# Side-chain replacements in a minibinder for a ricin B lectin domain

The surface this binder covers is a patch of short strands and exposed loops, one of them rich in glycine. It belongs to a ricin B lectin domain-containing protein from Fibularhizoctonia psychrophila. Every structure and binding effect described here is predicted by computation, not measured.

Target sequence: MADITSGIVVTLVNVHFKGQHVDLQGANSTGNIQGHEGNGTAAQKWSFQSQGHGQYKVKSSISETFVYLGGGLQPGEGLTGDVQATLFGIEKISTHTVQITAGEHLAWTLDDKNAQIGVGEKNHSDVQFWTWAPA

Starting binder sequence: SEEELNAELNAAQAEKKAAQRPYIDEGEGPLPREPYQRSPEAAALGPEERKRRRAEILAEHKRRVAEIRRRYQ

The 73-residue binder meets the target with helix 1, the long loop after it, and helix 3. Each variant is made from the baseline, the best design so far, and compared with it.

## K17Q and Q20H

What happens when helix 1 takes K17Q and Q20H together? The pair is expected to reduce affinity. Binder K17 packs against target Y68 and T80, hydrogen-bonds to T80 and the G81 backbone, and forms a salt bridge with D82. Neutral glutamine only rests against G70. H20 still lies on target G71, but trades hydrogen bonds with the G71 backbone and E77 for one with Q74. The lysine's lost network is a plausible cause, though the replacements are not separated.

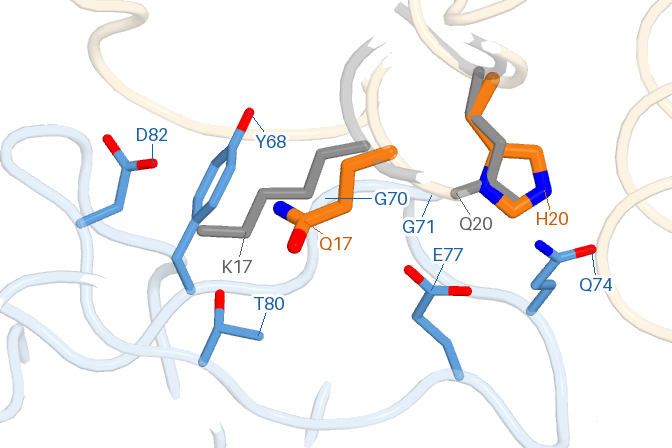
K17Q and Q20H near target Y68, G71, E77, T80 and D82, with old side chains gray, new ones orange and target residues blue. These views use one predicted model apiece and draw its polar contacts as dashes; the discussion ignores those that don't recur across predictions.

## R54M

Can methionine stand in for arginine in helix 3? R54M is strongly disfavored by the calculation. The arginine hydrogen-bonds to the backbone of target G71 and packs against Q74, whereas the variant has no reliable docked position. Methionine is long but cannot donate a side-chain hydrogen bond, which may be what this glycine-rich loop needs.

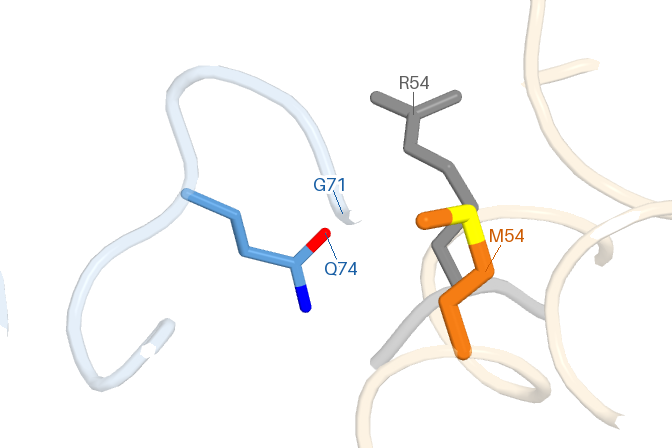
R54M beside target G71 and Q74.

## E28L

How does E28L fare in the binder's loop? It underperforms in silico. E28 makes a backbone-to-backbone hydrogen bond with target L73, while leucine keeps no persistent contact. Since leucine has the same backbone groups, the effect is probably indirect, perhaps a change in how the loop sits.

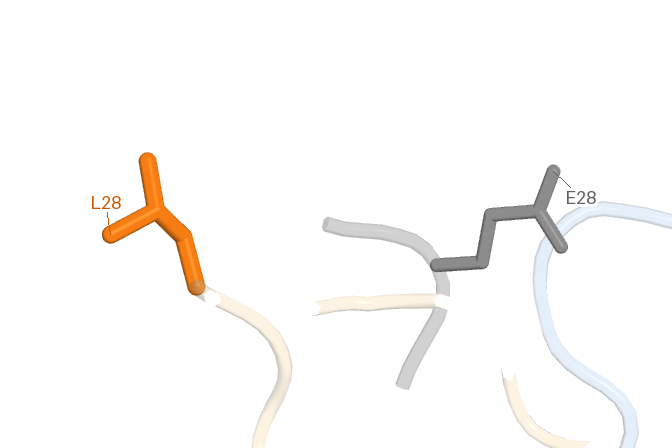
E28L, with the old binder superimposed on the new pose and no target residue near enough to draw.

## A14Q and Q20H

What does Q20H do alongside A14Q, also in helix 1? This combination is expected to enhance affinity and becomes the baseline. A14 has no lasting contact, but the longer, polar glutamine hydrogen-bonds to the backbone of target T30. H20 gives up glutamine's hydrogen bonds and packs on G70 and G71, where the lack of side chains may suit a ring. Binder R54, A55 and L58 also gain contacts with target Q74. Neither replacement can be credited alone.

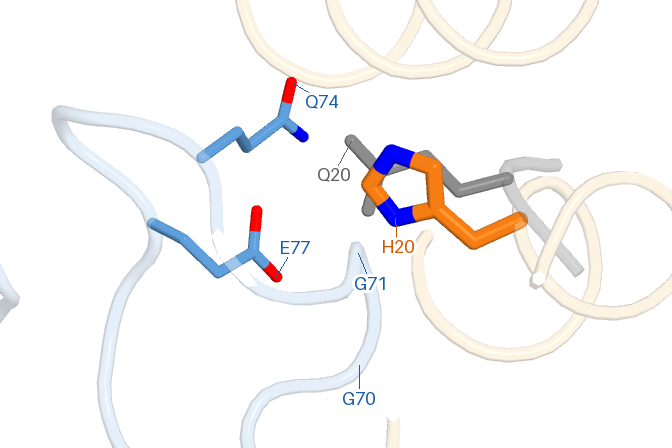
Q20H among target G70, G71, Q74 and E77.

## I24G and P30E

Does the loop accept I24G with P30E? The variant is expected to be a much weaker binder. In the baseline, I24 rests on target G71, and P30 on Y68, Q84 and A85. After the change, the calculation cannot place the binder with confidence. Losing both nonpolar side chains and loosening the backbone could each contribute.

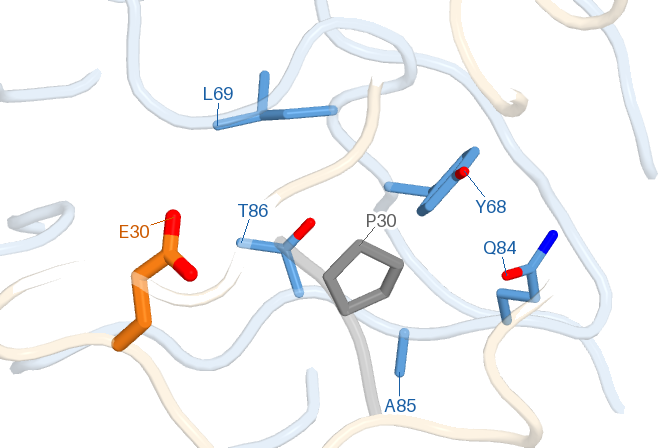
P30E superimposed on the earlier pose, near target Y68, Q84 and A85.

## P30M

What about methionine at loop position 30? P30M outperforms in silico and is carried forward. Methionine keeps proline's packing on target Y68, though not on Q84 or A85. Nearby, binder G29 gains a backbone-to-backbone hydrogen bond with target L87, and E28 gains a hydrogen bond to the L73 backbone. Removing proline's ring may let the loop settle against the target while retaining a nonpolar partner for the tyrosine.

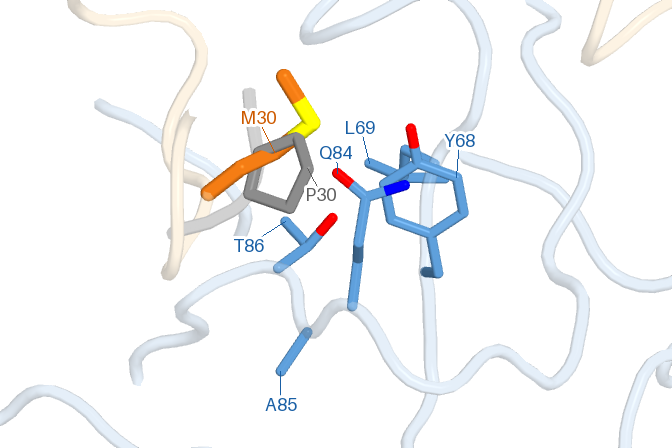
P30M near target Y68, Q84 and A85.

## H20R and K62A

What follows from H20R in helix 1 and K62A in helix 3? The calculation strongly disfavors them. H20 lies on target G70 and G71, while K62 packs on G76 and hydrogen-bonds to its backbone. The variant's placement is uncertain. Alanine lacks the lysine's reach and arginine may fit the glycines poorly, but either could be responsible.

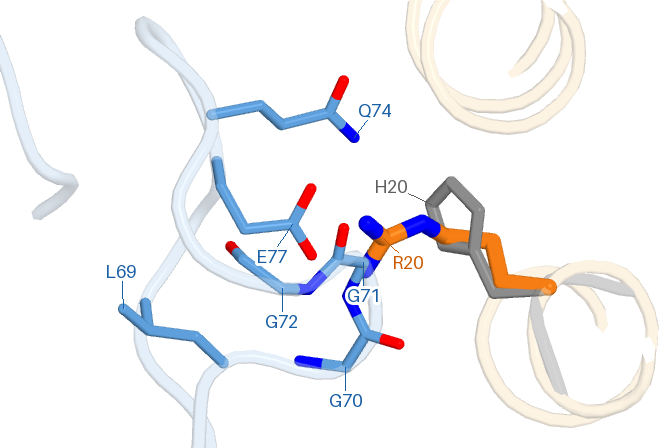
H20R superimposed on the earlier pose, near target G70, G71 and E77.

## L31S and R54Q

How do L31S in the loop and R54Q in helix 3 compare with the baseline? They are expected to reduce affinity sharply. Like leucine, S31 pairs its backbone with that of target A85 and touches L87. Q54 retains the backbone hydrogen bond to target Q74 but loses arginine's bond to G71. That loss echoes R54M, although the modest contact changes do not fully explain so large a drop.

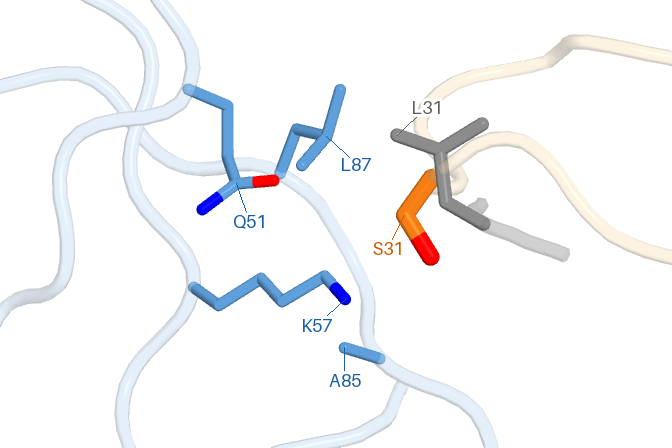
L31S near target Q51, K57, A85 and L87.

## K17E

What if the charge at position 17 in helix 1 is reversed? K17E is expected to be a weaker binder. The lysine's hydrogen bonds to target T30, T80 and G81 disappear with the D82 salt bridge, leaving glutamate against G70. Glutamine ends up there too, which suggests that losing the positive amine matters, whatever repulsion from D82 may add.

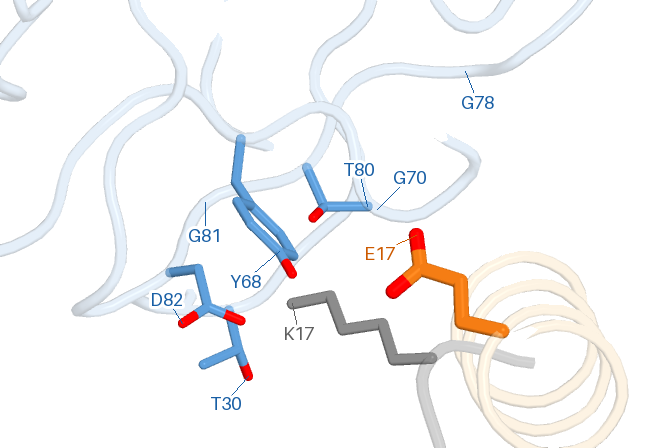
K17E near target T30, G70, T80, G81 and D82.

## E28F and A55F

Is there room for phenylalanine at both loop position 28 and helix 3 position 55? The pair underperforms badly in silico. E28 packs on target G72 and hydrogen-bonds to the L73 backbone, and A55 bonds through its own backbone to Q74. No dependable binding arrangement emerges for the variant. Bulky rings may crowd this close approach, and leucine is already disfavored at position 28.

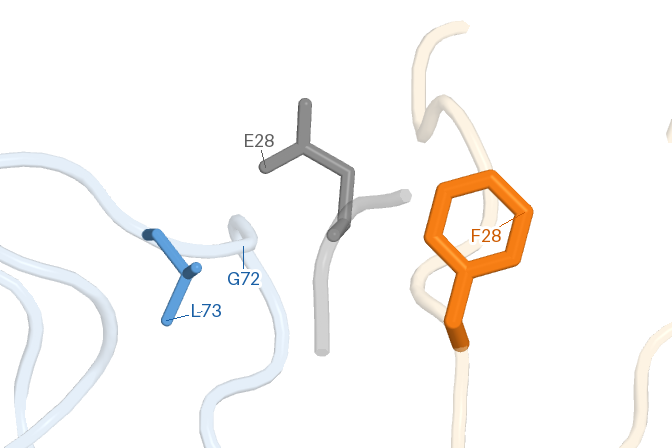
E28F superimposed on the earlier pose, beside target G72 and L73.

## G27F and R54H

What comes of G27F in the loop with R54H in helix 3? A large reduction in affinity is expected. G27 only grazes target L73, whereas R54 hydrogen-bonds to G71 and Q74. The variant cannot be docked convincingly. Histidine may be too short to replace arginine, and phenylalanine may restrict a loop shape that glycine allows.

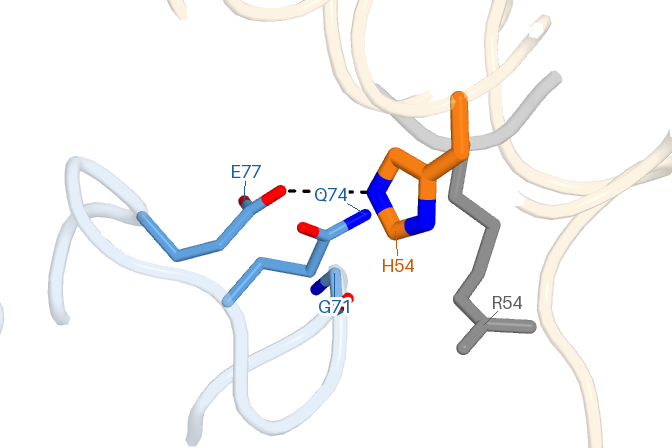
R54H near target G71, Q74 and E77.

## N10H and S39T

How does the binder respond to N10H in helix 1 and S39T in a loop? The calculation favors this variant, making it the baseline. By this stage N10 merely brushes target N28 and G31, while histidine, whose ring can donate and accept hydrogen bonds, bonds to N28 and T30. Binder Q13 also takes over from Q14 and K17 in bonding to the T30 backbone. Position 39 has no stable target contact before or after, so histidine is the likelier contributor, though it is not tested alone.

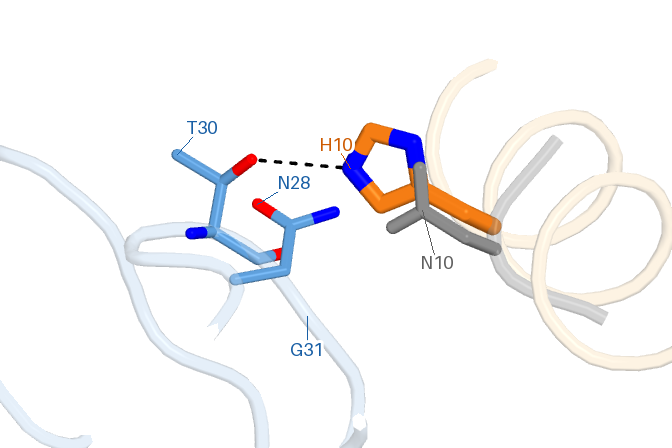
N10H beside target N28, T30 and G31.

## L31K and K62E

What is the effect of L31K in the loop with K62E in helix 3? The result is expected to be a far weaker binder. L31 now packs against target Q51, K57 and L87 and pairs with the A85 backbone, while K62 engages G76. The variant has no well-defined position on the target. K31 could be repelled by target K57, and E62 cannot donate lysine's hydrogen bond.

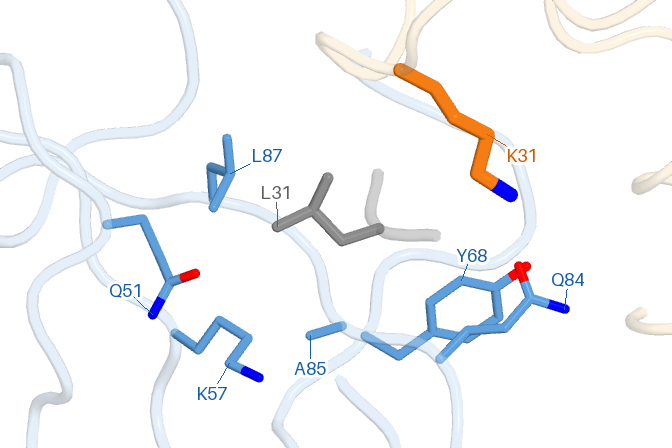
L31K superimposed on the earlier pose, near target Q51, K57, A85 and L87.

## L9K

Does L9K in helix 1 make a difference? Predicted affinity is essentially unchanged, and the baseline keeps leucine. L9 skims target Q25 and N32, and lysine skims only Q25. Binder N6 loses its packing on Q25 without evident cost. Position 9 seems peripheral enough to tolerate either side chain.

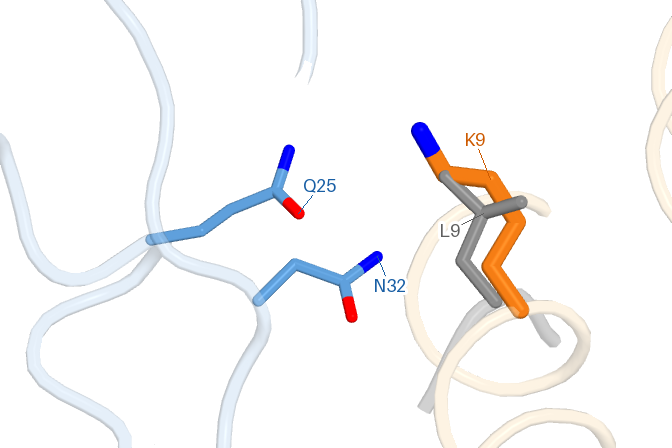
L9K near target Q25 and N32.

## K16R and I24L

How do the conservative replacements K16R in helix 1 and I24L in the loop perform? Together they are heavily disfavored by the calculation. K16 forms a salt bridge with target E77, and I24 packs on G71. Although charge and nonpolar character are preserved, no trustworthy complex is predicted. Exact shape may matter, but the contacts leave the result unexplained.

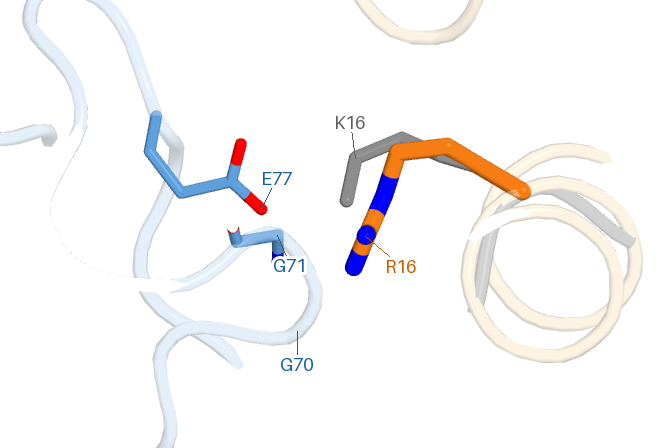
K16R superimposed on the earlier pose, near target G70, G71 and E77.

## L31Y and R54Y

What does tyrosine do at both loop position 31 and helix 3 position 54? It is expected to reduce affinity greatly. The variant's docking is unresolved, whereas the baseline has L31 against target Q51, K57 and L87, and R54 bonded to G71 and Q74. Tyrosine may be too bulky for the first site and a poor substitute for arginine at the second.

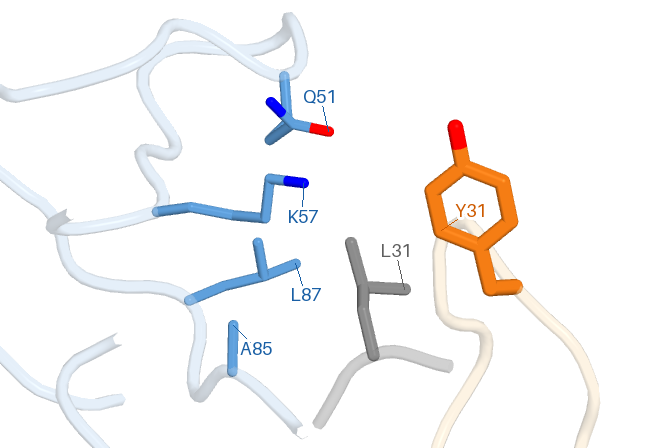
L31Y superimposed on the earlier pose, near target Q51, K57, A85 and L87.

## R21S and L31Y

And if L31Y is paired with R21S in helix 1? This variant also underperforms by a wide margin in silico, again without a credible placement. R21 makes only glancing contact with target Q84, so suspicion falls on the loss of leucine's fit against Q51, K57 and L87. Arginine could still matter within the binder itself.

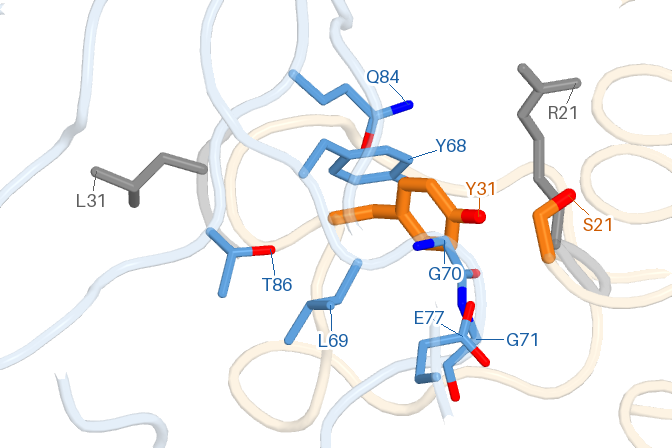
L31Y and R21S superimposed on the earlier pose, near target Y68, Q84 and T86.

## Q13M

Can methionine replace glutamine at position 13 in helix 1? Q13M is expected to be a much weaker binder. Q13 hydrogen-bonds to target N32 and the T30 backbone while packing on T80. Methionine packs on N32 and T80 but makes neither bond, and binder Q14 picks up the T30 backbone instead. With the two side chains so similar in size, the amide appears to be what counts.

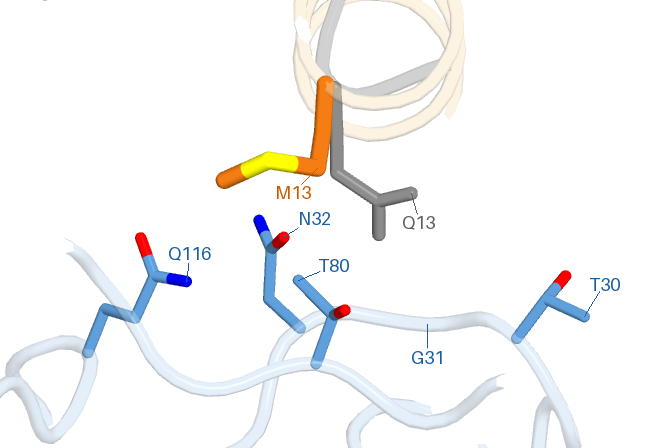
Q13M near target T30, N32 and T80.

## The resulting design

The best design overall carries N10H, A14Q, Q20H, P30M and S39T. It is expected to be a much stronger binder than the starting design, and its interface is modelled with confidence.

Final binder sequence: SEEELNAELHAAQQEKKAAHRPYIDEGEGMLPREPYQRTPEAAALGPEERKRRRAEILAEHKRRVAEIRRRYQ

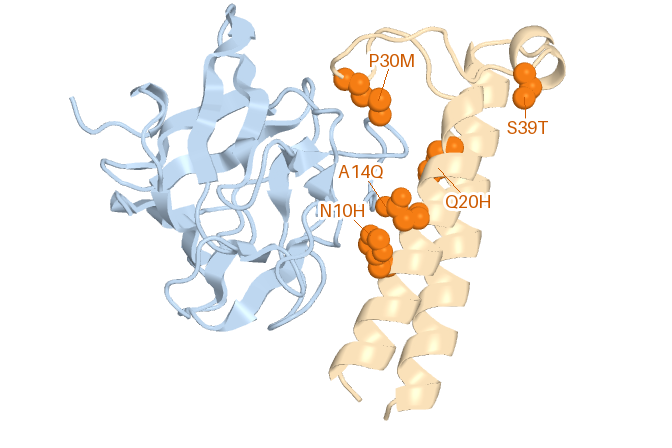
The final complex, with the target pale blue, the binder pale orange and side chains that differ from the start as orange spheres.

## What this target wants from a binder

The predictions favor polar side chains that reach the target's exposed backbone and polar groups. Single replacements point most clearly to binder Q13, whose amide meets target T30 and N32; K17, whose amine meets T80, G81 and D82; and R54, which reaches the G71 backbone. Histidines at 10 and 20, facing target N28 and T30 and the glycine-rich loop respectively, are favored as parts of pairs.

In the binder's loop, the calculation favors polar E28 beside target L73 and flexible, nonpolar M30 against Y68, with backbone pairing from G29 and L31 to target L87 and A85. Leucine at 31, isoleucine at 24 and the lysines at 16 and 62 look worth keeping, although each is only replaced alongside another residue.

The predictions argue against nonpolar substitutes at 13, 28 or 54, removal of the positive charge at 17, and bulky aromatic rings along the closely fitted loop. Position 9, at the edge of the interface, appears to leave more freedom.